Side-chain swaps in a nanobody against a DGQHR domain-containing protein

The target was a DGQHR domain-containing protein from Pseudomonadota: MATEVIGTASRKKVVRTRKTTAYPALLMTQNKHRFYFTTIPVDDIFNYCFVARRDEDPGAGFQRALNESRADDIAAYLAVGTGSIPSNVVLSAQDNANFAYNRKTKSISFARETAAFLVLDGQHRLWGYQKCSVRHRVPVCSGQLIPDTALSFSSATAGASPSLN

The starting nanobody, numbered sequentially along its chain, was: QVQLVESGGGLVQAGGSLRLSCAASGLTFSNPDRGWFRQAPGKEREFVAAILSDGSTDYADSVKGRFTISRDNSKNTQYLQMNSLKPEDTAVYYCAASEGSSGGGLLIFAYWGQGTQVTVSS

Here is the predicted structure of the unmutated complex.
């Protein structure tokens, strides 16, 4: 009975005030856009992400169609216990993330809030982790990106890199 | 085909109230996670509220205590009661629904409405 209590509740919904953890990050700048490359334990991030897909929006062609079968395949791949997923998850920090970069410590921090990050790429990878018990530290590219124009990061060809092998 | 249609938006004076509705049709999952987001001109879409399949709710800090999300699964409809409105609440409001409901904390909003304008005048 008590065997699931602690881990299950905390992973699905973190019910608490804002708490931040700093993650070492490499800053890169392209045309005034700031990108922060880091690694984050997947449990520290997917609870604060959301995926947005708009099937009826003419512009939705930039976002990958959600496909649960693909997420199931990734979960099965992870469950074998020998695979790896080296591709970046690309996240856009929303205002409620209070996303910050500390230049002295060269680290990022964010608030652990619902829907703090929009997933621009890697939605099936994150969904795959959610469907299984395997947990890894995952590579993350993040920033406070321009929401609709940031679709260039998630173009179907570029954001769909099958580096998942 | 899944469609989400928002209604109830409009112009209201600061301190006033509005109730948004979002009717869903074509949903195949009986108890999806539900969400409300908003987007002001020149800003990114931001989270407002969610009600999950287990009935738990969460709100953006900027709306806590003023907004209440609810649902009526028998009508495939979700609601956002917005009280004590401020000019900062002016935005297009979008409802969202998941394709599934379980497995973790990742919110997978597969379906979105076209939005309803809320304008709060001072």
């Amino acid at each position: 009975m008590a065997t699931e209590v602690i881990g299950t509740a905390s992973r699905k919904k973190v019910v608490r005030t804002r708490k931040t953890t700093a993650y070492p990050a490499l800053l890169m700048t392209q045309n005034k856009h700031r990108f922060y490359f880091t690694t984050i334990p997947v449990d520290d991030i997917f609870n604060y992400c959301f995926v947005a897909r708009r099937d009826e929006d003419p512009g939705a062609g930039f976002q990958r169609a959600l496909n649960e079968s693909r997420a199931d395949d990734i979960a099965a791949y992870l469950a074998v216990g020998t695979g790896s997923i080296p591709s970046n998850v690309v996240l856009s920090a929303q205002d409620n993330a209070n996303f910050a970069y500390n230049r002295k410590t060269k680290s990022i921090s964010f608030a652990r809030e619902t829907a703090a990050f929009l997933v621009l790429d890697g939605q099936h990878r994150l969904w795959g982790y959610q469907k299984c018990s395997v947990r890894h530290r995952v590579p993350v590219c993040s920033g406070q990106l321009i929401p609709d124009t940031a679709l260039s990061f998630s173009s179907a060809t570029a954001g769909a890199s099958p580096s998942l092998n | 085909q899944v469609q989400l249609v928002e209604s109830g938006g409009g112009l209201v004076q600061a301190g006033g109230s509005l109730r948004l509705s979002c009717a869903a049709s074509g949903l195949t999952f009986s108890n999806p996670d539900r969400g409300w987001f908003r987007q002001a001109p020149g800003k990114e879409r931001e989270f407002v509220a969610a009600i999950l399949s287990d009935g738990s709710t969460d709100y953006a800090d900027s709306v806590k205590g003023r907004f209440t999300i609810s649902r009526d699964n028998s009508k495939n409809t979700q609601y956002l009661q917005m009280n004590s409105l401020k000019p900062e609440d002016t935005a297009v409001y979008y409802c969202a629904a998941s394709e599934g409901s379980s497995g973790g904390g990742l919110l997978i909003f597969a379906y979105w409405g076209q939005g309803t304008q809320v304008t709060v005048s001072s």

All structures and binding effects were computed, not measured.

The first candidate put isoleucine in place of the nanobody's Thr57, a CDR2 residue with no lasting target contact, and proline in place of CDR3 Ser102, which grazed target Gln130. It was expected to be a stronger binder and became the running best. In a shifted pose, Ile57 rested on target Gly7, the Pro102 backbone hydrogen-bonded to Gln130, and framework Arg19 formed a salt bridge with target Glu4. Neither swap could be credited alone.

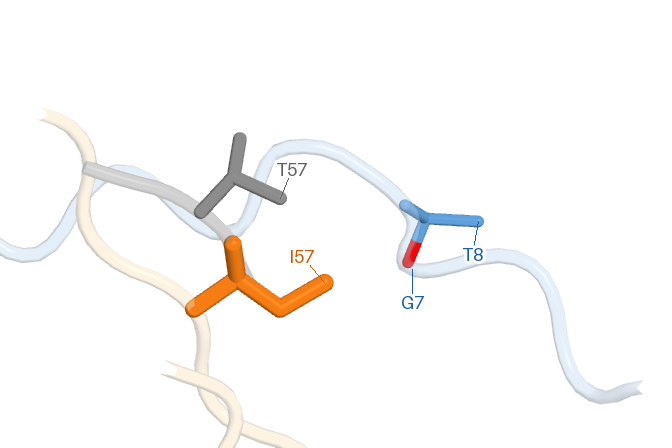
Isoleucine (orange) in place of Thr57 (gray), with target Gly7 and Thr8 (blue). These views use one predicted model apiece and draw its polar contacts as dashes; the text counts only contacts that most of the models share.

Next came glycine in place of Asp58, whose CDR2 side chain had hydrogen-bonded to target Thr114. The result, expected to be a stronger binder, was carried forward. Gly58 only brushed Thr114, and the new contacts of Ile57 and Arg19 disappeared, but framework Phe37 and Arg45 both reached target Ala52. Removing the side chain probably let the nanobody settle differently.

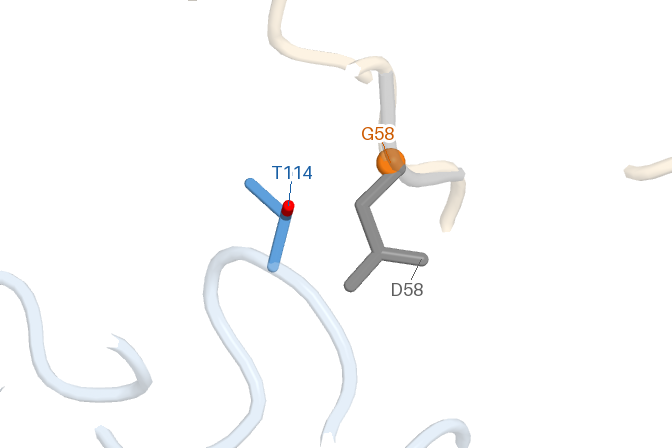
Glycine in place of Asp58 near target Thr114, with the old binder overlaid on the new pose.

Leucine was then tried in place of CDR3 Gly105, whose backbone hydrogen-bonded to target Asn47. This candidate was expected to be a weaker binder and was set aside. Leu105 lay against target Phe46, but the Asn47 bond was lost, as was the packing of neighboring Leu106 on target Phe50. The loop may have needed glycine's small size or flexibility.

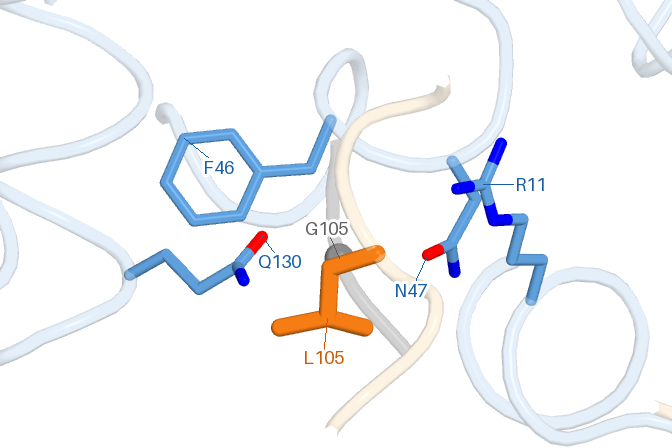
Leucine in place of Gly105, with target Arg11, Phe46, Asn47 and Gln130.

Three CDR3 swaps followed together: alanine in place of Gly103, lysine in place of Gly105 and glutamate in place of Leu106. Both glycines had met target Asn47, the first only lightly, while Leu106 had nestled against target Cys49, Phe50, Val51, Leu126 and Trp127. A much weaker binder was expected, and the running best stood. No reliable pose emerged. Burying a charge in that nonpolar pocket was a plausible cause, although the glycine swaps may have contributed.

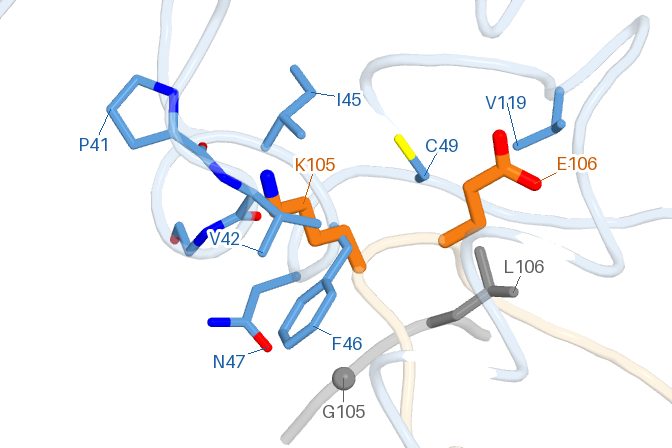
Glutamate in place of Leu106 and lysine in place of Gly105, overlaid on the earlier pose near target Phe46, Asn47, Cys49 and Val119.

With tyrosine in place of Ile57, which by now only skimmed target Thr114, the nanobody was expected to be an equally strong binder, and isoleucine stayed. The Tyr57 backbone hydrogen-bonded to Thr114, while framework Arg45 lost its bond to target Ala52. The side chain at position 57 seemed to matter little.

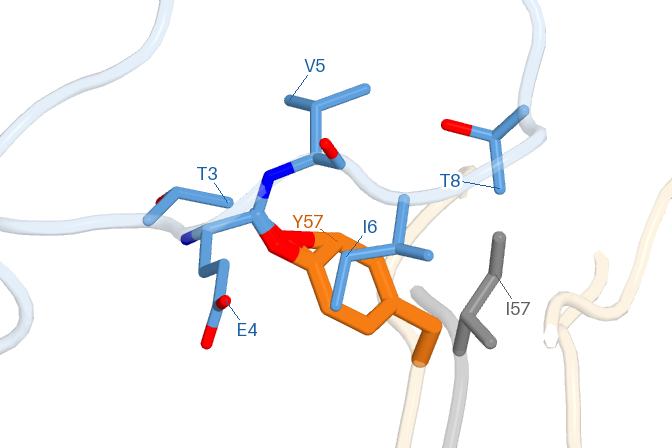
Tyrosine in place of Ile57, with target Thr3, Glu4, Val5, Ile6 and Thr8.

Another candidate had histidine in place of CDR3 Phe109, which lay against target Phe50 and shared a backbone hydrogen bond with target Val51. It was expected to be a far weaker binder and was dropped. The complex could not be modelled with confidence. Histidine can offer the same backbone bond, so its smaller, more polar ring was probably a poor partner for Phe50.

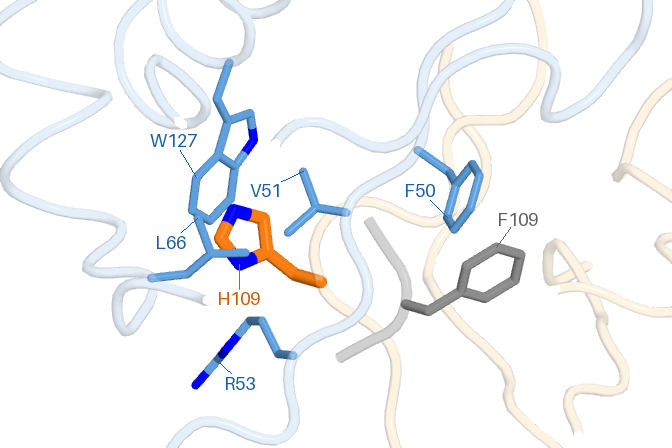
Histidine in place of Phe109, overlaid on the earlier pose with target Phe50, Val51, Arg53, Leu66 and Trp127.

Threonine was next put in place of Ser98, a CDR3 residue without a stable target contact. Expected to be a stronger binder, this candidate became the running best. Thr98 made no stable contact either, the bond from Gly105 to target Asn47 lapsed, and the nanobody's Glu99 came near the similarly charged target Glu68. These contacts did not explain the gain.

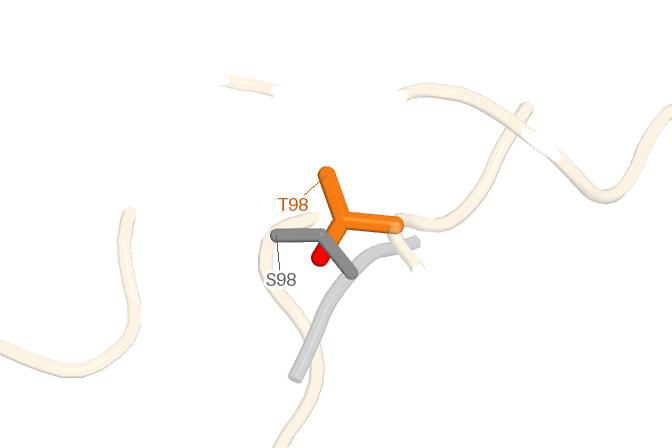
Threonine in place of Ser98, with no target residue close enough to be drawn.

The following candidate combined isoleucine in place of Ala50, glutamine in place of Tyr59 and aspartate in place of Phe109. In CDR2, Ala50 had grazed target Thr114 and the Tyr59 backbone had bonded to target Asn96; Phe109 had engaged target Phe50 and Val51. The combination was expected to be a much weaker binder and was not kept. No dependable pose was found. Losing the phenyl ring may have been enough, though the swaps could not be separated.

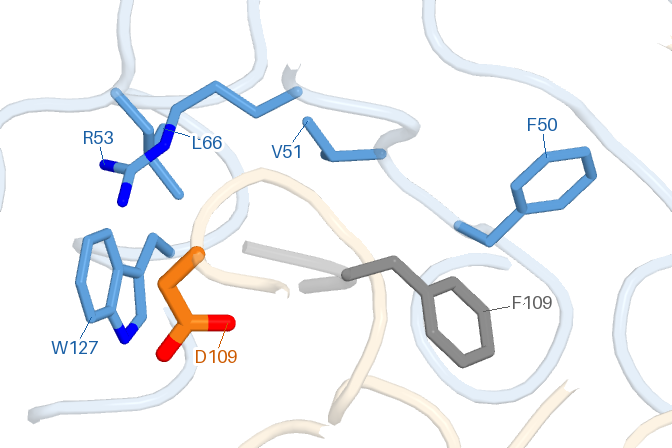
Aspartate in place of Phe109, overlaid on the earlier pose with target Phe50, Val51, Arg53, Leu66 and Trp127.

Glutamate in place of Phe109 then altered that same contact with target Phe50 and Val51, with no other swap. Again a far weaker binder was expected, leaving the running best unchanged. This candidate also lacked a credible pose. Together, the three replacements suggested that position 109 needed a hydrophobic side chain against Phe50.

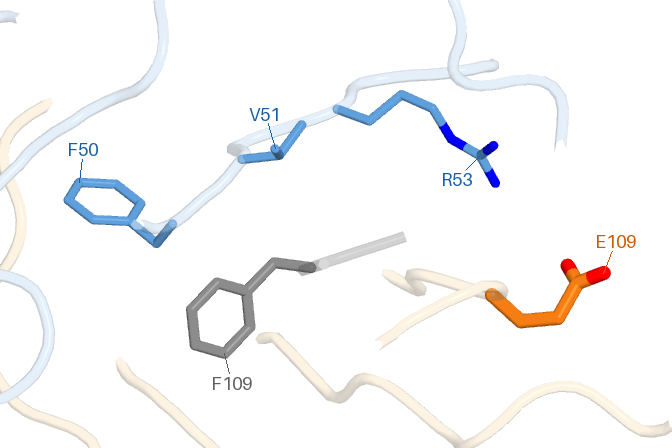
Glutamate in place of Phe109, overlaid on the earlier pose with target Phe50, Val51 and Arg53.

Phenylalanine was tried in place of Leu106, which filled the target pocket of Cys49, Val51, Leu126 and Trp127 and bonded through its backbone to target Phe46 and Gln130. The candidate was expected to be neither a stronger nor a weaker binder, so leucine remained. In a shifted pose, Phe106 packed against the same residues and Gln130 but lost both bonds, while Gly105 regained target Asn47. The pocket apparently tolerated a larger nonpolar group without rewarding it.

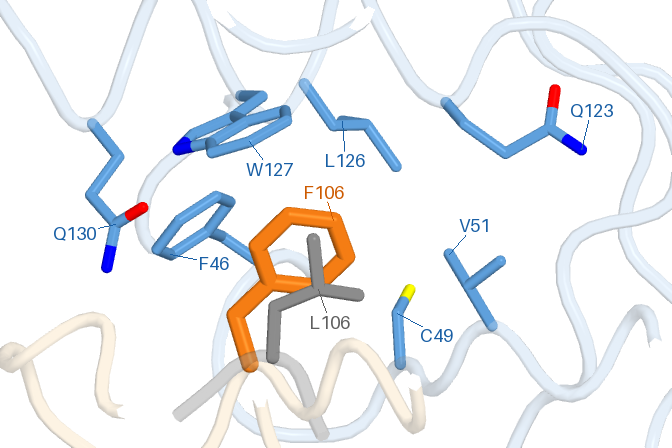
Phenylalanine in place of Leu106, with target Phe46, Cys49, Val51, Leu126, Trp127 and Gln130.

A further CDR3 candidate carried lysine in place of Glu99, serine in place of Pro102 and valine in place of Leu106. Glu99 had sat near target Glu68, Pro102 no longer had a steady contact, and Leu106 had occupied the pocket. The set was expected to give a stronger binder, and all three swaps were carried forward. As the pose shifted, Lys99 lightly met Glu68 and target Trp127, while Ser102 stayed free. Val106 kept both backbone bonds and packed against target Cys49, Phe50, Leu126 and Trp127, and neighboring Ile108 reached target Val51. Relief of charge repulsion probably helped, although no swap was isolated.

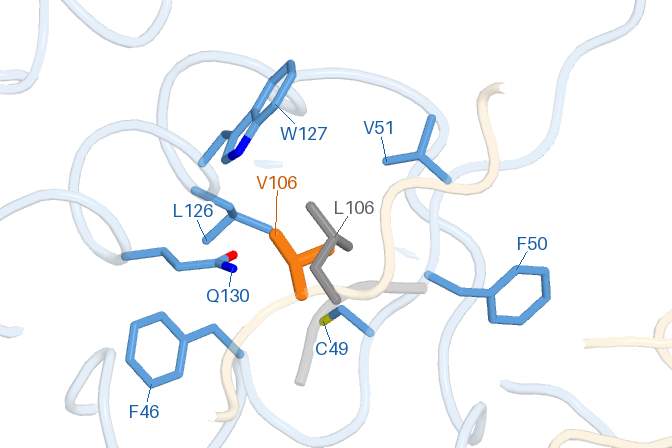
Valine in place of Leu106, with target Phe46, Cys49, Phe50, Val51, Leu126, Trp127 and Gln130.

Asparagine in place of Gly58, which brushed target Thr114, was paired with leucine in place of the pocket residue Val106. This pair was expected to make a much weaker binder and was discarded. Leu106 still fitted the pocket, and Asn58 hydrogen-bonded to Thr114, much as aspartate had. However, the pose moved, taking the nanobody's Tyr59 and Asp61 off target Asn96 and its Phe37 off target Ala52. A side chain at position 58 may have gained one bond at the expense of the wider fit.

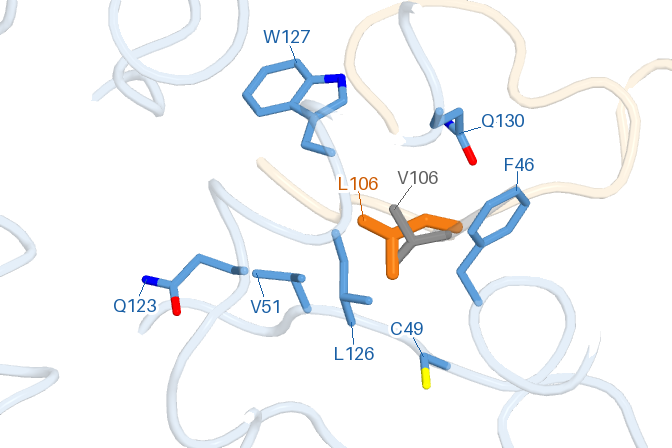
Leucine in place of Val106, with target Phe46, Cys49, Val51, Leu126, Trp127 and Gln130.

Aspartate then went in place of Lys99, which lay at the edge of target Glu68 and Trp127. A weaker binder was expected, and lysine was retained. Asp99 put a negative charge back beside Glu68, supporting the inference that repulsion there was costly.

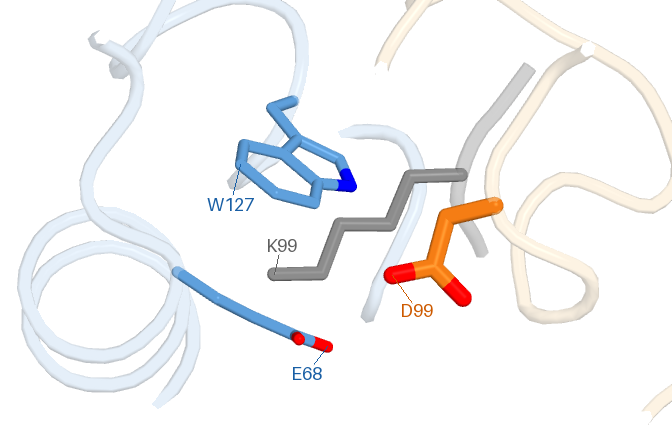
Aspartate in place of Lys99, with target Glu68 and Trp127.

Another candidate placed glutamate at both Gly58 and Tyr59, with glycine in place of CDR3 Ser101. Gly58 had grazed target Thr114, the Tyr59 backbone had bonded to target Asn96, and Ser101 had skimmed target Gln130. It was expected to be a far weaker binder, and the running best held. No trustworthy pose was obtained. Crowding at position 58, or added negative charge near target Glu113, might have been responsible, but individual effects were unresolved.

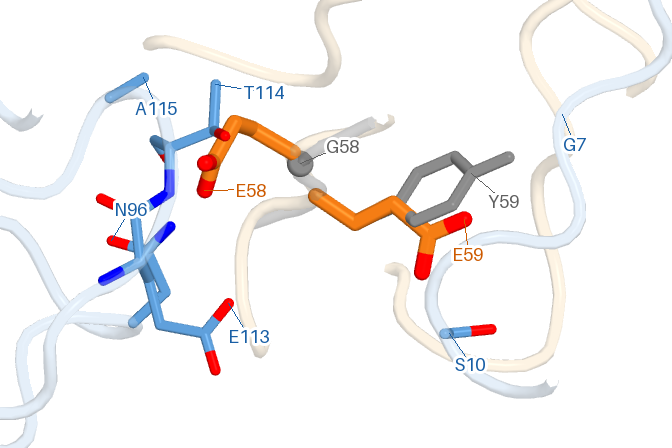
Glutamates in place of Gly58 and Tyr59, overlaid on the earlier pose near target Asn96, Glu113, Thr114 and Ala115.

Threonine in place of Ile57, which lightly touched target Thr114, was combined with leucine in place of Val106 in the pocket. The candidate was expected to be a comparable binder and was not adopted. Despite a shift in pose, Thr57 still grazed Thr114, and Leu106 kept valine's contacts while adding target Val51. Leucine thus seemed acceptable, pointing to Asn58 as the likelier cause of the loss when those two were paired.

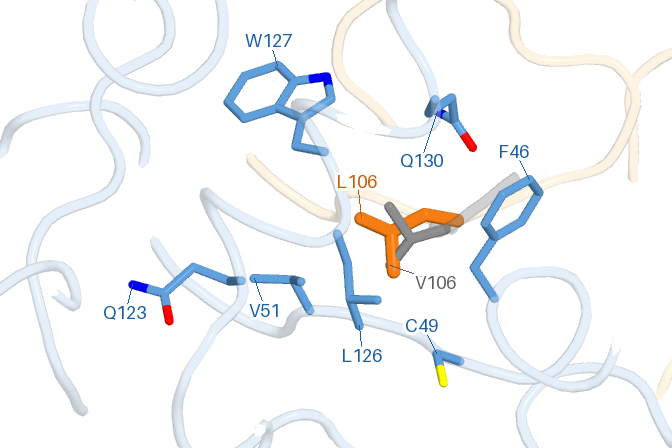
Leucine in place of Val106, shown among target Phe46, Cys49, Val51, Gln123, Leu126, Trp127 and Gln130.

The best design overall differed from the start by Ile57, Gly58, Thr98, Lys99 and Val106. It had a confidently modelled interface and was expected to be a much stronger binder than the starting nanobody.

Its sequence was: QVQLVESGGGLVQAGGSLRLSCAASGLTFSNPDRGWFRQAPGKEREFVAAILSDGSIGYADSVKGRFTISRDNSKNTQYLQMNSLKPEDTAVYYCAATKGSSGGGVLIFAYWGQGTQVTVSS

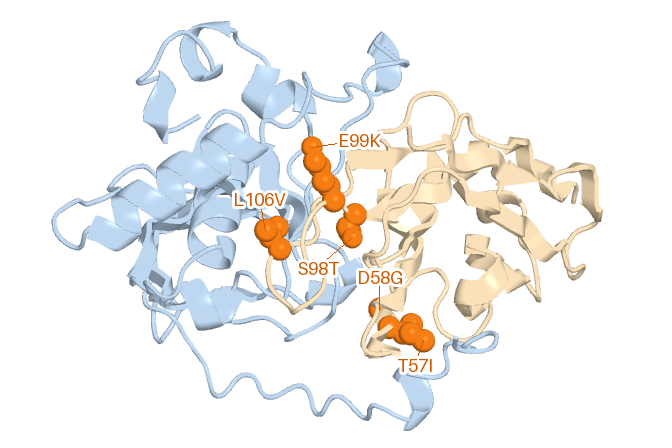
The final complex, with the target pale blue, the binder pale orange and the side chains that differ from the start as orange spheres.

The predictions favored a binder whose CDR3 residues 106 to 109 ran along the target loop from Phe46 to Val51, pairing backbone to backbone and covering nonpolar surface. Binder position 106 suited valine, leucine or phenylalanine against target Leu126 and Trp127. Leu107 and Phe109, with framework Phe37 and Phe47, gathered around target Phe50, while Ile108 covered target Val51, Leu66 and Trp127. Glycine was preferred at binder positions 58 and 105, threonine over serine at 98, and lysine over aspartate at 99, whereas position 57 was permissive. The predictions argued against polar or charged replacements for Phe109, an acid facing target Glu68, added bulk at 58 or 105 and, less certainly, a charge at 106.